# Designing a minibinder for a Nocardia DUF6968 protein

The site on this DUF6968 family protein from Nocardia xishanensis mixes exposed strands, helices and loops, with hydrophobic side chains lying among polar and charged ones. A binder has to cover the greasy parts while replacing the hydrogen bonds that polar groups would otherwise make with water. Nothing here is measured in the lab: structures and outcomes alike are computed predictions.

Target sequence: MSAIPGGVIASKGVAGDGREMFIEVDRPAEVDGGARCGFRIDGRGEWSVPGVDGLAALYAALLRVGELLAQAKAAAGHIRFAGPAERGVPMSAVEEAVIGVDGIVAGRAFEFDGREHTVWIGRPFAHENGSIMLCPFVVDDREQAVASGWDGIGALLTALRMISAWLCLPEDWPLTCPPLRADTTST

Starting binder, 91 residues: MKEKLQQLIEDNMLSSLPEYEEAVENGEYDDYFEGFDEEEIKEKIYEIVIESARIVLEIMVKKIVKDPDEKDEIIDEIMEIVRKVLKKEMR

Each mutant is built from and compared with the baseline, the best design up to that point. Substitutions are always in the binder.

## 1. D31N and M60V

With D31N and M60V, the binder is predicted to bind far more weakly than the baseline. D31 in helix 2 forms a salt bridge with target R80, and M60 in helix 3 rests against target A145. Asparagine lacks the charge and valine the reach, so either could be responsible; the mutant cannot be placed reliably on the target.

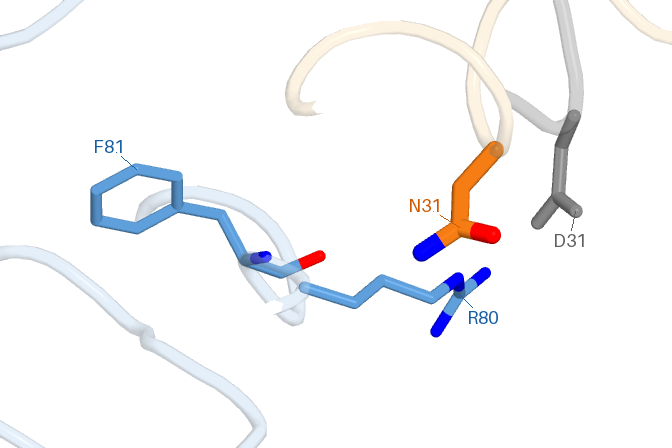
D31N overlaid on the baseline pose near target R80 and F81, with the old side chain gray, the new one orange and target residues blue. Only one of the repeated predictions is pictured each time, with dashes for its possible hydrogen bonds; the text goes by what most predictions agree on, which may be fewer bonds.

## 2. S15Q and E19D

Swapping in S15Q and E19D leaves a far weaker predicted binder. In helix 1, S15 lies against target T158 and R161, and E19 pairs with that arginine. The shorter aspartate may fail to reach it in this background, but no dependable binding mode emerges to show this.

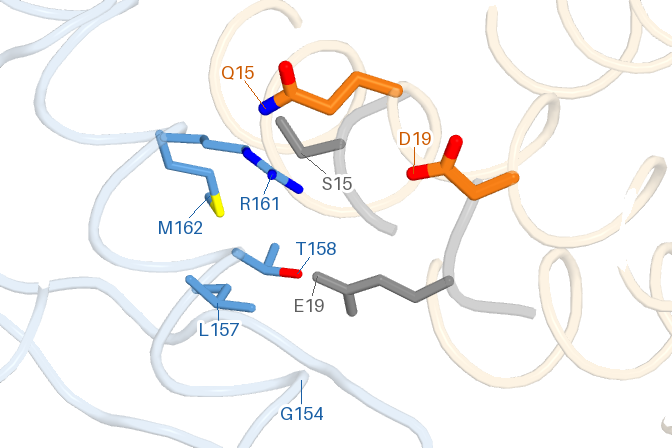
S15Q and E19D overlaid on the baseline pose near target T158 and R161.

## 3. A23Y and E28G

As a result of A23Y and E28G, predicted affinity falls sharply. A23 makes no consistent target contact, whereas E28 in helix 2 pairs with target K12, touches F81 and hydrogen-bonds to W150. Glycine can do none of this and tends to loosen helices, though the bulky tyrosine may share the blame. The mutant's placement is uncertain.

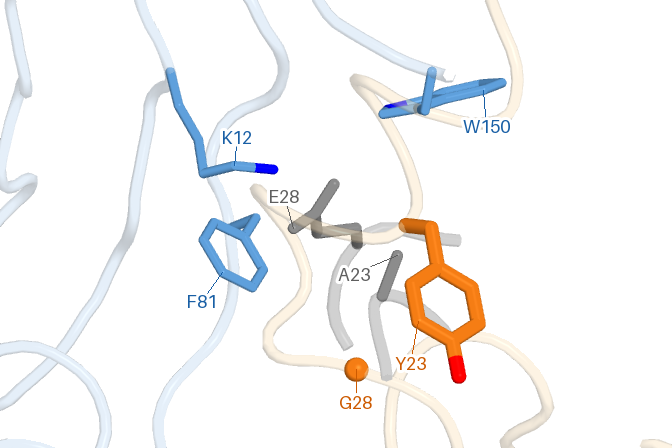
A23Y and E28G overlaid on the baseline pose near target K12, F81 and W150.

## 4. D11N, N12Y and I59S

The D11N, N12Y and I59S mutant is expected to bind much more weakly, and its position on the target is unresolved. Baseline D11 touches target A165, N12 hydrogen-bonds to the backbone and side chain of target S148, and I59 covers target V146. Tyrosine may crowd the space beside S148, while serine offers the valine little cover.

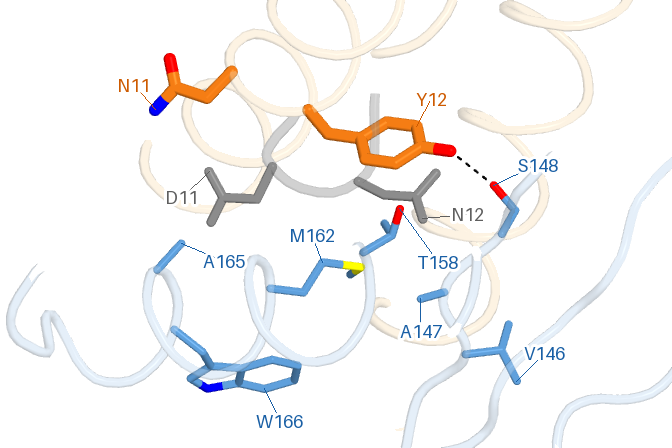
D11N and N12Y near target S148, M162 and A165.

## 5. L8W and E19L

Introducing L8W and E19L makes predicted binding far weaker. L8 in helix 1 nestles against target M162 and W166, where tryptophan may not fit. Leucine at 19 also cannot pair with target R161. Without a trustworthy pose, both explanations remain tentative.

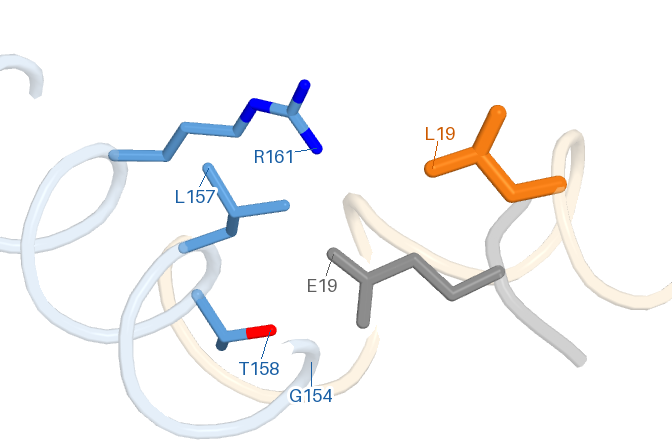
E19L overlaid on the baseline pose near target L157, T158 and R161.

## 6. L8F, E25W and K62R

With L8F, E25W and K62R, much of the computed affinity is lost, and no clear pose remains. Baseline E25 only grazes target K73, and K62 has no regular partner. That points to L8, again replaced by an aromatic ring beside target M162 and W166, although its effect is not isolated.

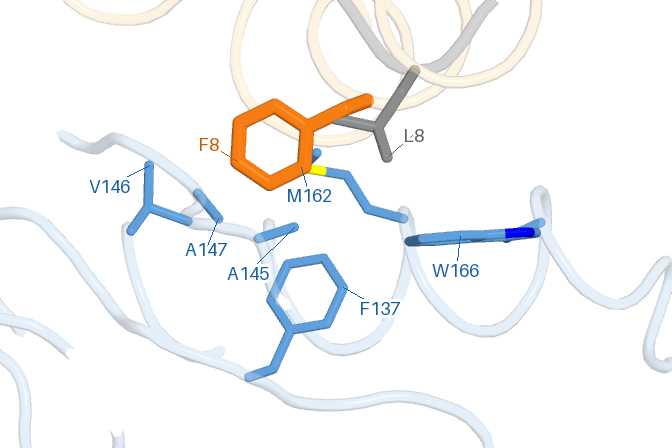
L8F overlaid on the baseline pose near target M162 and W166.

## 7. K4E, E28D and I59V

The binder carrying K4E, E28D and I59V is predicted to bind more weakly, with an uncertain pose. K4E puts an acid near target E143. The other substitutions keep their chemistry but each lose a carbon, which may leave position 28 short of target K12 and position 59 looser against target V146.

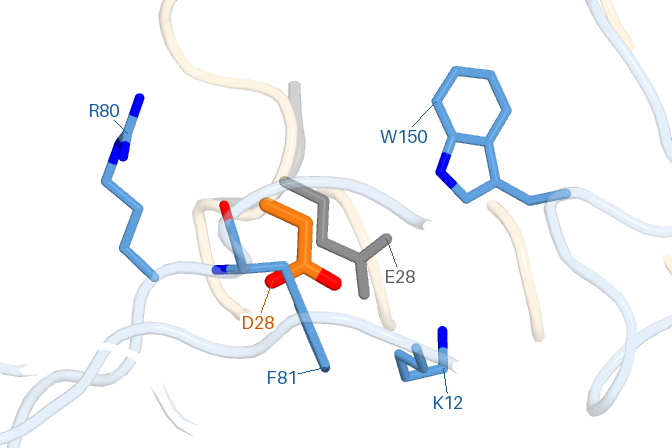
E28D overlaid on the baseline pose near target K12, F81 and W150.

## 8. S16N, V49S and K63F

Swapping in S16N, V49S and K63F gives a far stronger predicted binder, which becomes the baseline. S16 only skims target S148 and T158, but N16 hydrogen-bonds to the S148 backbone. In helix 3, K63 just brushes target Q144, whereas F63 lies against A97, Q144 and A145. Position 49 stays off the interface.

An amide suits an exposed strand backbone, and a ring can cover small alanines, so both plausibly contribute. Binder E28, I59 and K62 also gain contacts with target K73, A93 and V94 respectively, while S15 eases away from target T158.

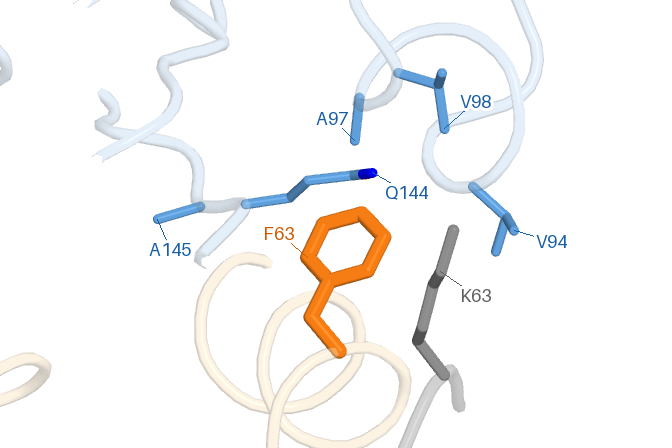
K63F near target A97, Q144 and A145.

## 9. L8M and V56W

As a result of L8M and V56W, modelled affinity drops steeply, and the pose becomes unreliable. L8 touches target W166, and V56 in helix 3 sits on target V146. Tryptophan may be too large to lie against that strand, and flexible methionine may replace leucine poorly.

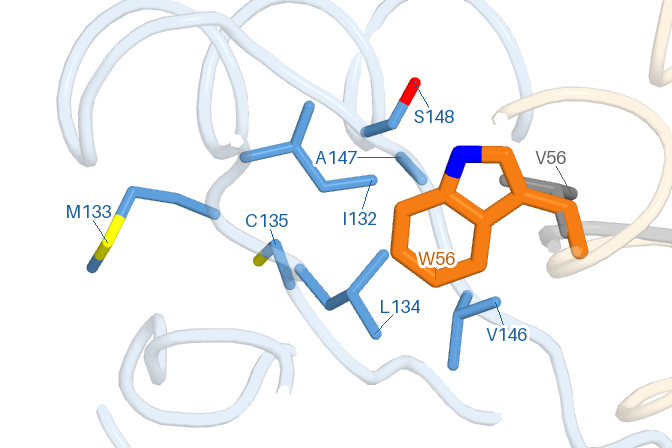
V56W overlaid on the baseline pose near target L134, V146 and S148.

## 10. E19K and I59H

With E19K and I59H, the binder is expected to bind far more weakly. The salt bridge to target R161 disappears, and K19, now sharing the arginine's charge, only brushes target L157 and T158. H59 keeps target V146 but loses A93, while binder K62 and F63 lose target V94 and A97. Charge repulsion and a poorer fit of helix 3 could both matter.

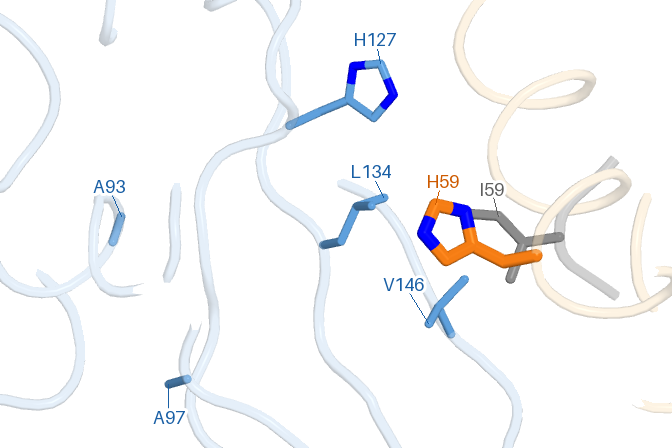
I59H near target A93, A97 and V146.

## 11. S15Q and E19D

Swapping S15Q and E19D into the current baseline strengthens predicted binding, and both are carried forward. Q15 reaches target T158, which serine only grazes. D19 gives up the R161 salt bridge and sits loosely near target W150 and G154.

The pose shifts: binder L8, N16 and E22 gain contacts with target M162, S148 and F81, while the new E28, I59 and K62 contacts from mutant 8 fall away. The same pair fares badly in mutant 2, so the substitutions from mutant 8 presumably supply the anchoring that makes this trade worthwhile.

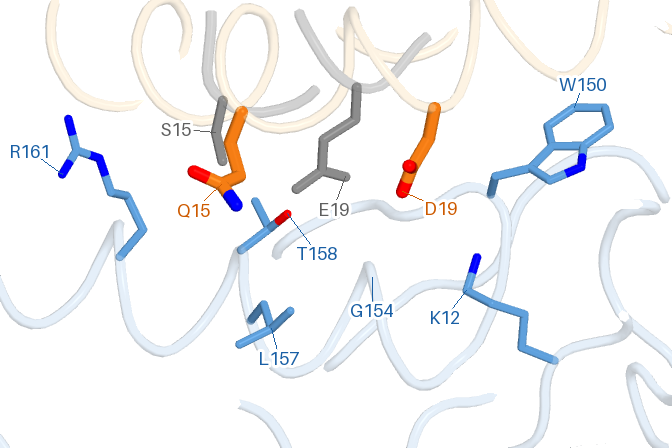
S15Q and E19D near target W150, G154, T158 and R161.

## 12. N12I and I59N

After N12I and I59N, predicted affinity is about unchanged, so the baseline stays. The binder adopts a different pose. I12 loses the hydrogen bonds to target S148 and leans on T158 and R161. N59 loses target V94, but touches A145 and V146 and hydrogen-bonds to the V146 backbone. A new bond to the strand may offset those lost.

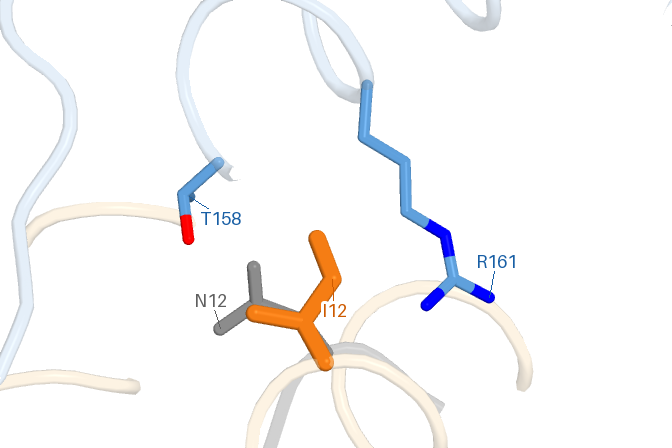
N12I near target T158 and R161, with the baseline binder overlaid on the new pose.

## 13. Q15N, S52A and F63M

The Q15N, S52A and F63M mutant is predicted to bind more weakly. N15 trades target T158 for R161, and A52 keeps serine's contact with target I132. M63 retains only target Q144, losing V94 and A145, which suggests that the broad ring fits better. The pose also shifts, adding hydrogen bonds elsewhere but separating binder Y20 from target W150, so the cause is not isolated.

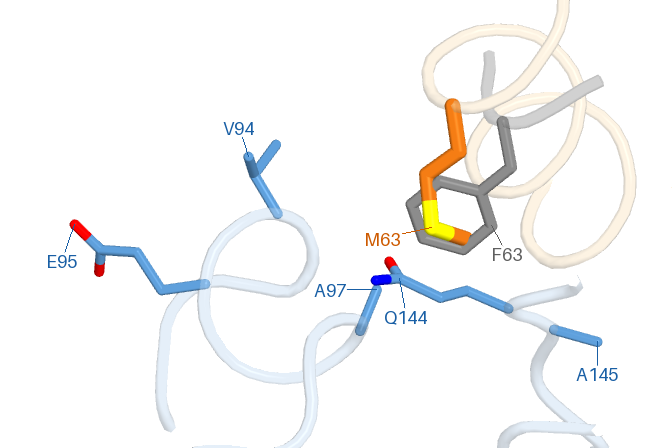
F63M near target V94, Q144 and A145.

## 14. Y29F and V56D

Swapping in Y29F and V56D leaves an about equally good predicted binder, and neither is kept. F29 loses tyrosine's contact with target W150. D56 leaves target V146, hydrogen-bonds to the S148 backbone and side chain, and touches M162. In the shifted pose, binder N12 loses its S148 backbone bond and, like Q15, bonds to target R161. The polar contacts appear to be redistributed without net benefit.

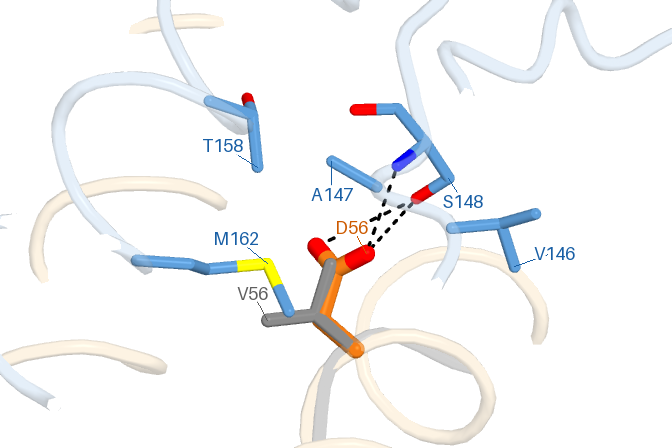
V56D near target V146, S148 and M162, with the baseline binder overlaid on the new pose.

## 15. D11A, L14F and I48D

As a result of D11A, L14F and I48D, predicted affinity rises, and this mutant becomes the baseline. Direct contacts explain little: A11 only skims target M162 and A165, F14 has no consistent partner, and D48 just brushes target W150.

The effect may be indirect. Binder N16 gains a backbone hydrogen bond and close contact with target W150, and S52 bonds to target S148. However, N16 loses its bond to the S148 side chain, and binder E22 and A23 lose target F81 and W150.

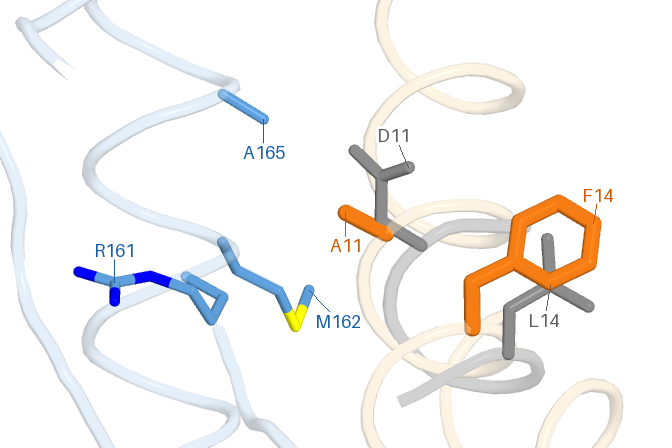
D11A and L14F near target R161, M162 and A165.

## 16. K4R, P18E and I45V

With K4R, P18E and I45V, the binder is expected to bind far more weakly and has no dependable pose. K4 hydrogen-bonds to the backbone of target W166, a geometry arginine may not reproduce. P18 and I45 make no lasting target contacts, so any effect of theirs probably runs through the binder's own shape.

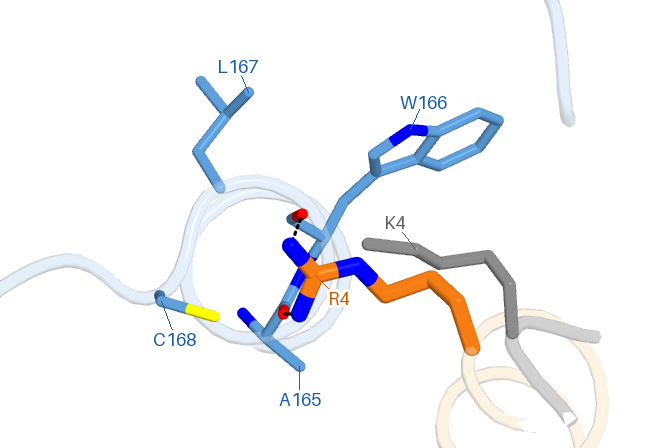
K4R near target A165 and W166.

## The best design

Mutant 15 is the best overall, with a confidently modelled interface and far stronger predicted binding than the start. It carries D11A, L14F, S15Q, S16N, E19D, I48D, V49S and K63F.

Final sequence: MKEKLQQLIEANMFQNLPDYEEAVENGEYDDYFEGFDEEEIKEKIYEDSIESARIVLEIMVKFIVKDPDEKDEIIDEIMEIVRKVLKKEMR

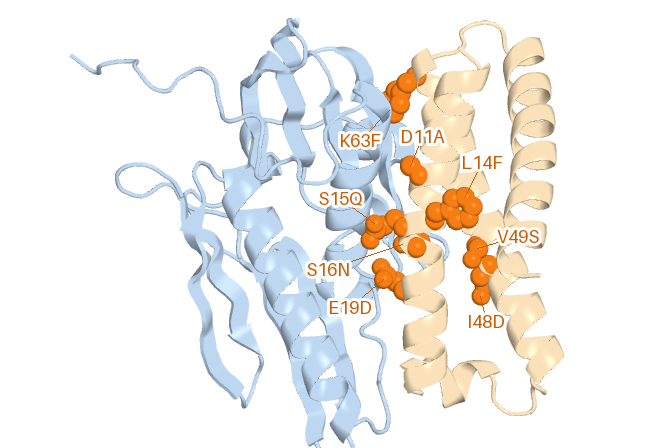
The final complex, with the target pale blue, the binder pale orange and side chains that differ from the start as orange spheres.

## What this target wants

The predictions favor a polar center flanked by closely fitted hydrophobic contacts. Binder N12, N16 and S52 hydrogen-bond to target S148, so compact amides and a hydroxyl suit this strand. In helix 1, L8 covers target M162, A165 and W166, Q15 reaches T158 and R161, and Y20 joins N16 against W150.

Along helix 3, aliphatic I55 meets target H127 and I132, V56 and I59 cover V146, and M60 touches A145 and W166. An aromatic ring at 63 spans target A97, Q144 and A145. At the rim, glutamates 22 and 28 pair with target K73 and K12, and lysine 4 bonds to the W166 backbone.

The predictions disfavor mutants with large rings at 8, 12 or 56, a shortened side chain at 28, or lysine at 19, although each comes with other substitutions. Polar residues at 56 or 59 break even when they bond to the strand and the pose adjusts. The salt bridge to target R161 appears dispensable once N16 and F63 are present, so a substitution that fails in one background can merit retesting in another.